# Nanobody mutations against a DUF4087 protein

Target, a bacterial DUF4087 domain-containing protein: MNLPSPPRLTWVALALAALLSPALAANEKRCGWIVNPTPGNWWLTDPKGDWELGAQGGYQAYGMDNLPDFTTKEWVKTNGDYGYGCACLTVQTDPSAMRVKKVINAVQKPLKQCQADAKLKKPQD

Starting nanobody and first template, numbered sequentially: QVQLQESGGGLVQPGGSLRLSCAASGTTSSLYAVGWYRQAPGKERELVASIFGSGRTSYAESVEGRFTISRDNVKNTLYLQMNSLKPEDTAMYYCRDFMTDSWGQGTQVTVSS

All structures here are predicted, and every binding outcome is computed from them rather than measured.

## Mutant 1

The binder mutations are Tyr32 to Asp, Ala33 to Ile and Phe98 to Ser. Tyr32 rests on target Trp43 and Pro123, Ala33 on Trp43, and Phe98 on Asn41.

The set is expected to weaken binding. No reliable pose emerges, perhaps because two aromatic contacts give way to small polar groups.

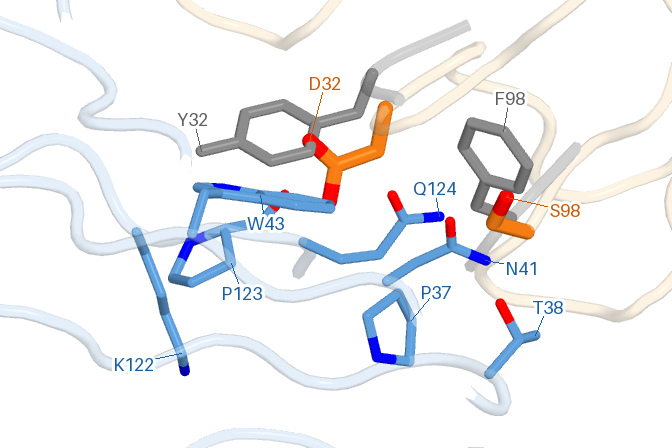
Tyr32 to Asp and Phe98 to Ser near target Asn41, Trp43 and Pro123, with old side chains gray, new ones orange and target residues blue. Throughout, dashed lines are the polar contacts of just the one model drawn; the description keeps to bonds found in a majority of the models.

## Mutant 2

The mutations are Thr28 to Ser and Met99 to Trp. Thr28 has no steady partner, while Met99 lies against target Pro37, Trp43, Pro123 and Gln124.

Incorporating both is predicted to reduce affinity. The binder's placement becomes uncertain; a rigid indole may not fit where flexible methionine does.

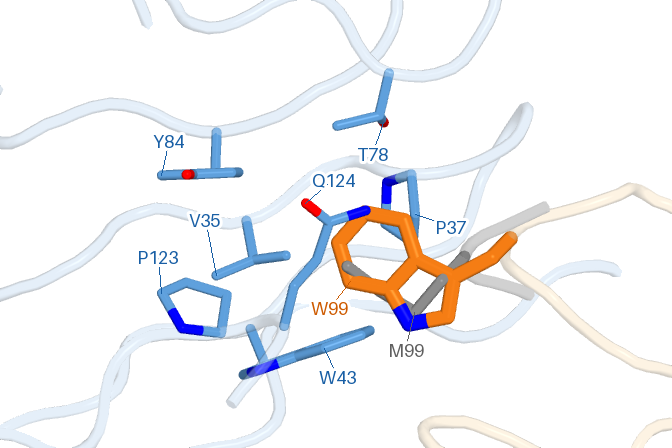
Met99 to Trp near target Pro37, Trp43 and Pro123.

## Mutant 3

This mutant combines Ser30 to Arg, Ala33 to Pro and Met99 to Phe. Ser30 hydrogen-bonds to target Gln124, and the other two share target Trp43.

With these mutations, the modelled binder grips the target worse. It finds no dependable pose. Proline could distort the backbone, or either larger side chain could crowd the interface.

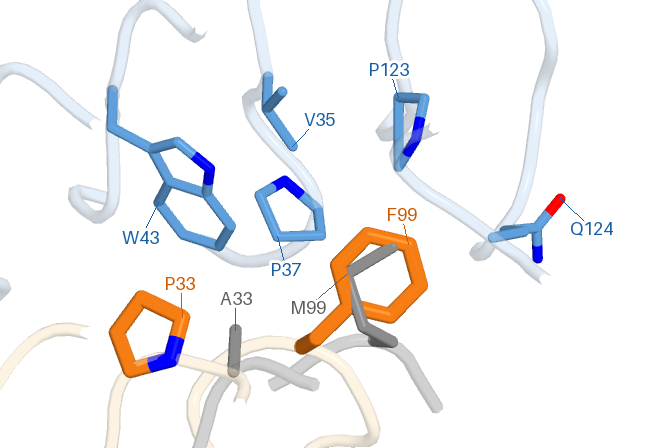
Met99 to Phe and Ala33 to Pro near target Pro37 and Trp43.

## Mutant 4

The mutations are Ala33 to Gly and Gly53 to Lys. Ala33 touches target Trp43, and the Gly53 backbone hydrogen-bonds to target Asp50.

Note: the pair is expected to weaken the complex. The geometry is unresolved, but losing alanine's methyl group or glycine's backbone freedom may be responsible.

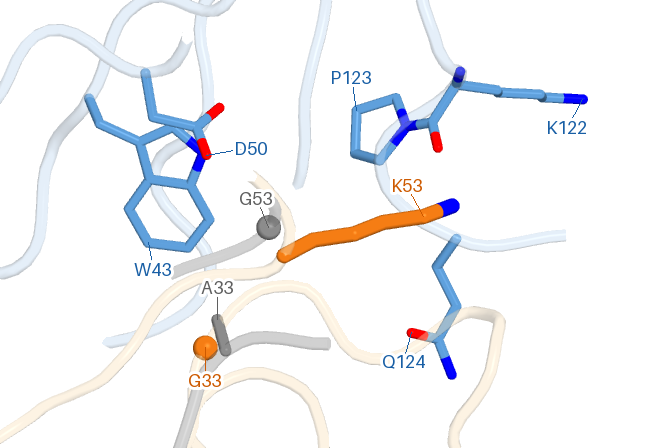
Gly53 to Lys and Ala33 to Gly near target Trp43 and Asp50.

## Mutant 5

The mutations are Ser30 to Asn in CDR1 and Phe52 to Leu in CDR2. Ser30 hydrogen-bonds to target Gln124, and Phe52 rests on target Trp43 and Asp50.

Computed for this pair: much tighter binding. This mutant becomes the template.

The pose shifts. Asn30 hydrogen-bonds to target Asp125 and the backbones of Lys122 and Gln124, lies against Pro123, and bonds to Lys121 through its own backbone. Leu52 keeps the ring's former partners. Binder Tyr32, Ser54 and Arg71 gain contact with target Lys122, Gly49 and Lys121, respectively, while binder Arg56, Ser58 and Arg96 lose hydrogen bonds. An amide both donates and accepts hydrogen bonds, which plausibly suits the target's C-terminal tail, and leucine may ease the shift. Neither can be credited alone.

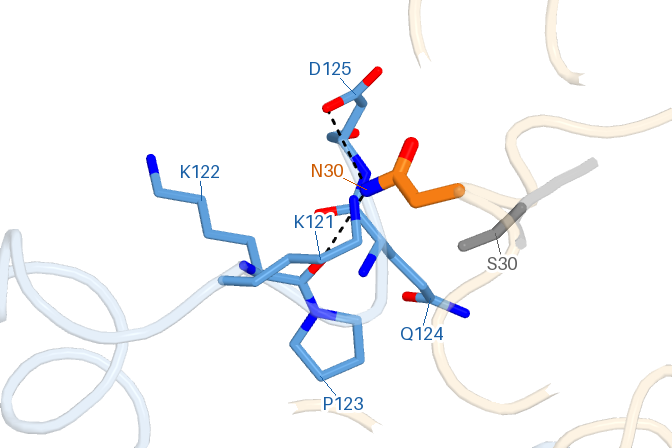
Ser30 to Asn beside target Lys121 through Asp125.

## Mutant 6

The mutations are Tyr32 to Ile, Arg56 to Leu and Thr100 to Tyr. Tyr32 lies along target Lys121 through Pro123, Arg56 meets target Met98, and Thr100 grazes target Thr78 and Asn79.

The change hurts predicted binding badly. No clear pose remains, possibly because branched isoleucine cannot replace a flat ring against the tail.

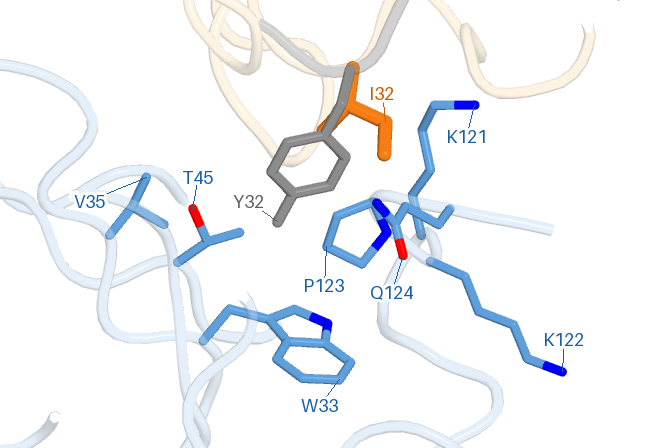
Tyr32 to Ile near target Lys121, Lys122 and Pro123.

## Mutant 7

This mutant carries Ser54 to Leu, Arg96 to Thr and Phe98 to Asn. Ser54 touches target Gly49 and hydrogen-bonds to Asp50 through both backbone and side chain. Arg96 and Phe98 only brush target Thr38 and Pro37, respectively.

The set is expected to weaken binding greatly. Its contacts are uncertain, though leucine lacks the hydroxyl that likely helps hold target Asp50.

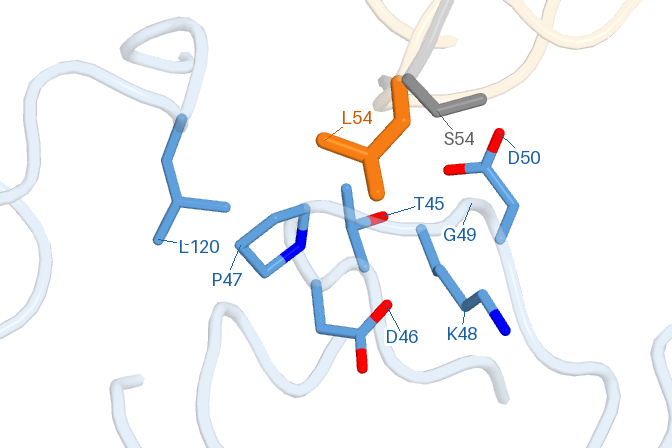
Ser54 to Leu near target Gly49 and Asp50.

## Mutant 8

The mutations are Ala33 to Arg, Leu52 to Met and Phe98 to Asp. Ala33 and Leu52 both lean on target Trp43, while Phe98 skims target Pro37.

Incorporating them is predicted to reduce affinity sharply. The binder has no settled placement; arginine may be too long and charged for alanine's spot.

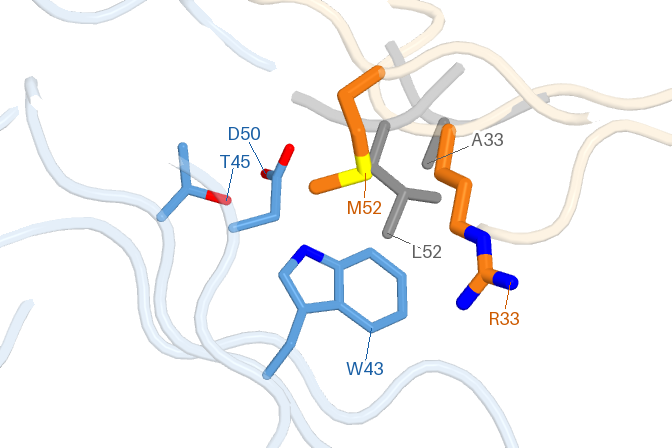
Ala33 to Arg and Leu52 to Met near target Trp43 and Asp50.

## Mutant 9

The mutations are Gly55 to Met, Phe98 to Gln and Met99 to Leu. Gly55 and Phe98 lightly touch target Asp50 and Pro37, respectively. In this template, Met99 sits against target Val35, Thr78 and Tyr84, its backbone hydrogen-bonded to Thr78.

With these mutations, the modelled binder grips far worse. No trustworthy pose results. Leucine may lack methionine's reach, or CDR2 may need glycine at 55.

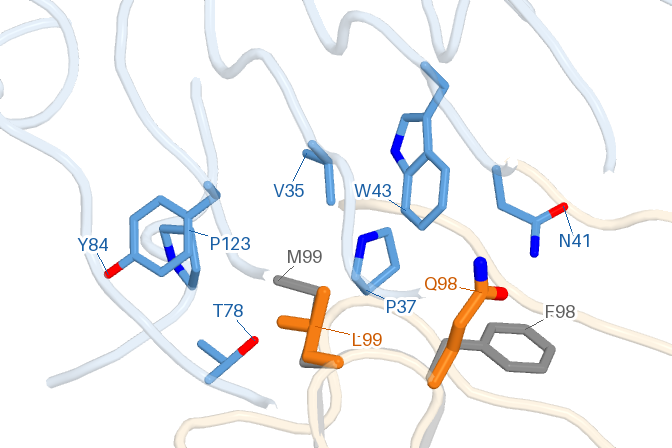
Met99 to Leu and Phe98 to Gln near target Val35, Pro37 and Tyr84.

## Mutant 10

The mutations are Thr28 to Val, Tyr32 to Phe and Arg56 to Lys. Thr28 grazes target Gln124 and Asp125, Tyr32 lines target Lys121 through Pro123, and Arg56 meets target Met98.

Note: the set is expected to strengthen the complex greatly. It becomes the template.

Phe32 keeps the tail contacts and adds target Trp33 and Thr45. Lys56 hydrogen-bonds to the backbone of target Lys48, while Val28 stays peripheral. Shedding the hydroxyl may let the ring settle deeper without burying a polar group, but the lysine's bond could matter too.

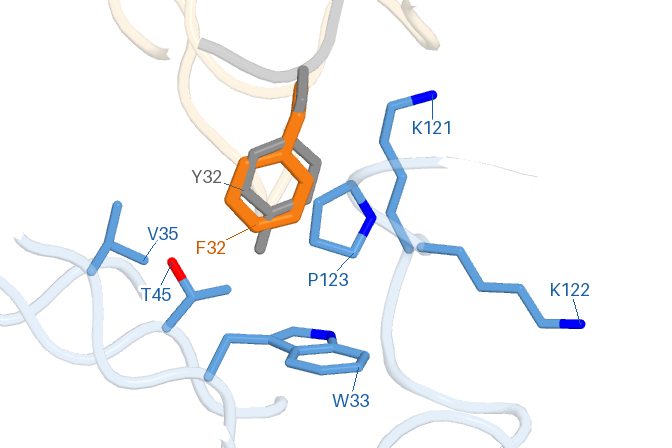
Tyr32 to Phe near target Trp33, Thr45 and Pro123.

## Mutant 11

This mutant combines Asn30 to Glu, Phe32 to Glu and Arg96 to Ser. Asn30 bonds to the target's tail, including Asp125; Phe32 contacts that tail and target Trp33 and Thr45; Arg96 brushes target Thr38.

Computed for this trio: much weaker binding. The pose is undetermined. Glu30 may repel target Asp125, and burying a charge at 32 is probably costly.

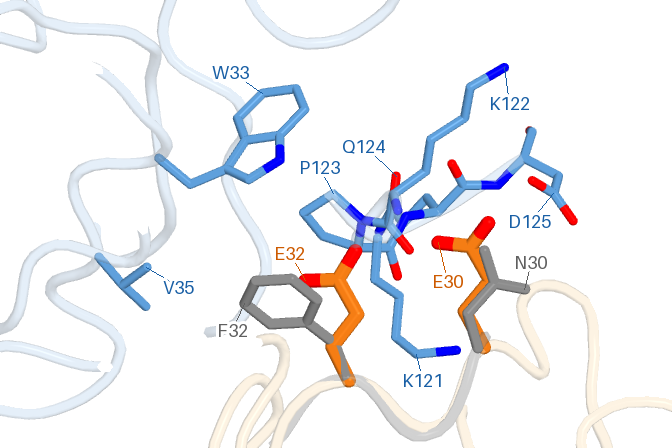
Phe32 to Glu and Asn30 to Glu near target Trp33 and Asp125.

## Mutant 12

The mutations are Ser54 to Asp, Gly55 to Asp and Phe98 to Lys. Ser54 bonds to target Asp50, which Gly55 just reaches, and Phe98 skims target Pro37 and Trp43.

The change hurts predicted binding severely. No convincing complex forms, plausibly because two new carboxylates repel target Asp50.

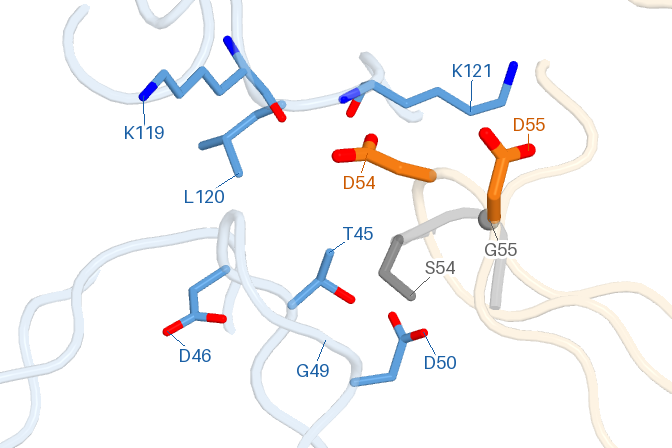
Ser54 to Asp and Gly55 to Asp near target Asp46 and Asp50.

## Mutant 13

The mutations are Leu31 to Tyr, Gly53 to Ala and Ser54 to Asn. Leu31 grazes target Lys121, while Gly53 and Ser54 hydrogen-bond to target Asp50.

The set is expected to weaken binding greatly. New contacts cannot be assigned, but this CDR2 turn may have little room for larger residues.

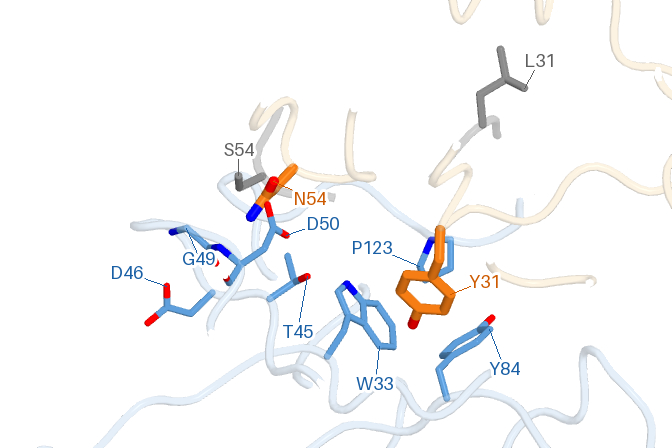
Ser54 to Asn and Leu31 to Tyr near target Gly49, Asp50 and Pro123.

## Mutant 14

This mutant carries Leu52 to Gly, Phe98 to Ile and Thr100 to Ser. Leu52 rests on target Trp43 and Asp50; the two CDR3 residues make only glancing contact.

Incorporating these mutations is predicted to reduce affinity steeply. Placement is unreliable, perhaps because glycine leaves a gap beside target Trp43.

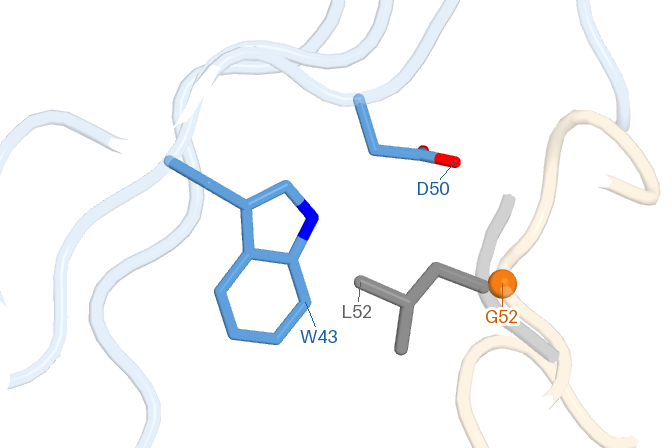
Leu52 to Gly near target Trp43 and Asp50.

## Mutant 15

The mutations are Gly53 to Trp and Ser54 to Thr. Both old residues hydrogen-bond to target Asp50 through their backbones, and Ser54 also through its hydroxyl.

With this pair, the modelled binder grips much worse.

The pose shifts. Trp53 spreads over target Val35, Trp43, Thr45, Lys121 and Pro123, and Thr54 keeps a side-chain bond to target Asp50, but both backbone bonds disappear. Binder Asn30 loses its bonds to target Lys121 and Lys122, and binder Phe32 leaves target Trp33. The indole seems to compete with CDR1 for the same surface, costing more than its new contacts repay.

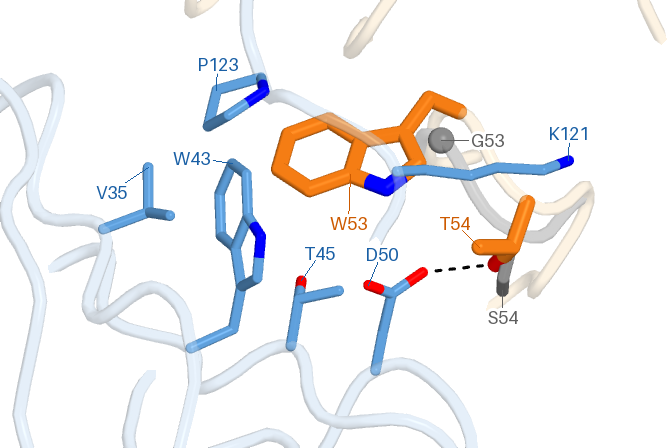
Gly53 to Trp and Ser54 to Thr near target Trp43, Asp50 and Lys121.

## Mutant 16

The mutations are Phe32 to Ile, Ser54 to Pro and Phe98 to Leu. Phe32 contacts target Trp33, Thr45 and the tail, Ser54 bonds to target Asp50, and Phe98 skims target Pro37 and Trp43.

Note: the set is expected to weaken the complex greatly. No firm pose appears. Proline has neither a hydroxyl nor a backbone NH to donate, and losing the ring at 32 probably adds to the cost.

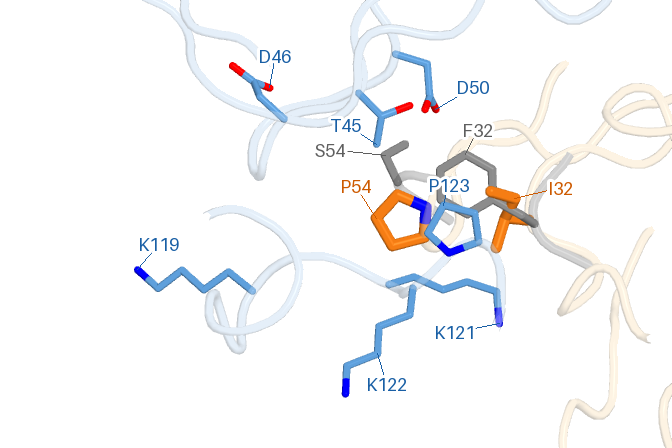
Phe32 to Ile and Ser54 to Pro near target Thr45, Asp50 and Pro123.

## Mutant 17

The mutations are Asn30 to Thr and Gly53 to Tyr. Asn30 hydrogen-bonds to target Lys121, Lys122 and Asp125, and Gly53 to target Asp50.

Computed for this pair: far weaker binding. The arrangement is uncertain. Threonine may be too short to reproduce the amide's bonds, and tyrosine may crowd the turn.

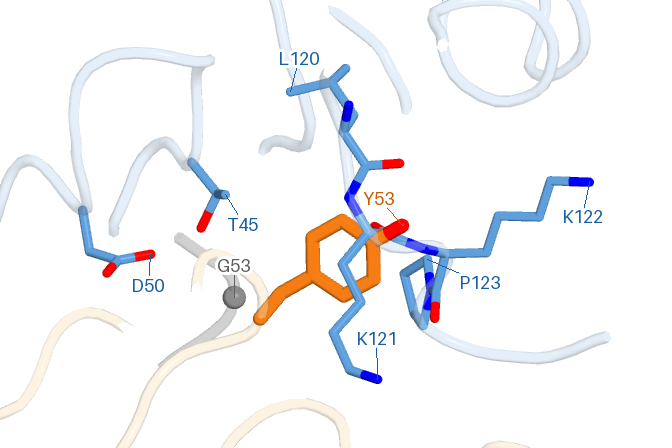
Gly53 to Tyr near target Thr45, Asp50 and Lys121.

## What the predictions favor

Mutant 10 is the best design, with far stronger predicted binding than the start. It carries Thr28 to Val, Ser30 to Asn, Tyr32 to Phe, Phe52 to Leu and Arg56 to Lys.

Final sequence: QVQLQESGGGLVQPGGSLRLSCAASGTVSNLFAVGWYRQAPGKERELVASILGSGKTSYAESVEGRFTISRDNVKNTLYLQMNSLKPEDTAMYYCRDFMTDSWGQGTQVTVSS

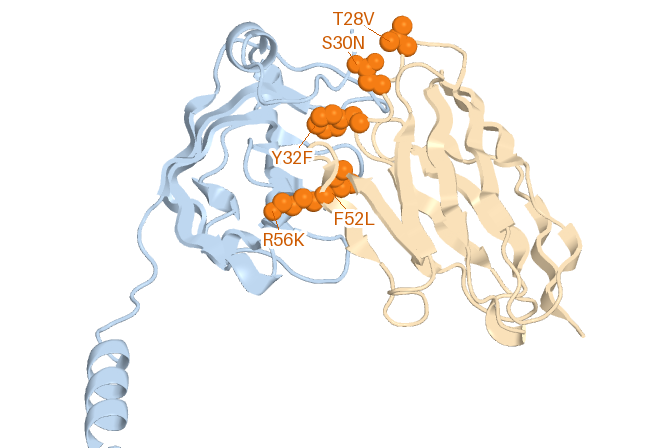
The final complex, with the target pale blue, the binder pale orange and side chains that differ from the start as orange spheres.

Because mutations always come in groups, preferences at single positions are inferences. In CDR1, the predictions favor a neutral amide at 30 to hydrogen-bond with the target's tail, a nonpolar ring at 32 against that tail and target Trp33, and small alanine at 33 on target Trp43.

In CDR2, they favor leucine at 52 against target Trp43, glycine at 53 and serine at 54 to hold target Asp50, and lysine at 56 to reach the backbone of target Lys48. In CDR3, flexible Met99 suits target Val35 and Tyr84. Binder Asp101 touches target Thr38, and framework Arg71 and Asn73 meet target Lys121, but these three are untested.

The predictions disfavor acidic residues at binder positions 30, 32, 54 and 55, added bulk at 33, 53 and 54, and loss of the ring at 32 or the methionine at 99. Extra contact appears unhelpful when it displaces the hydrogen bonds to the target's Asp50 and tail.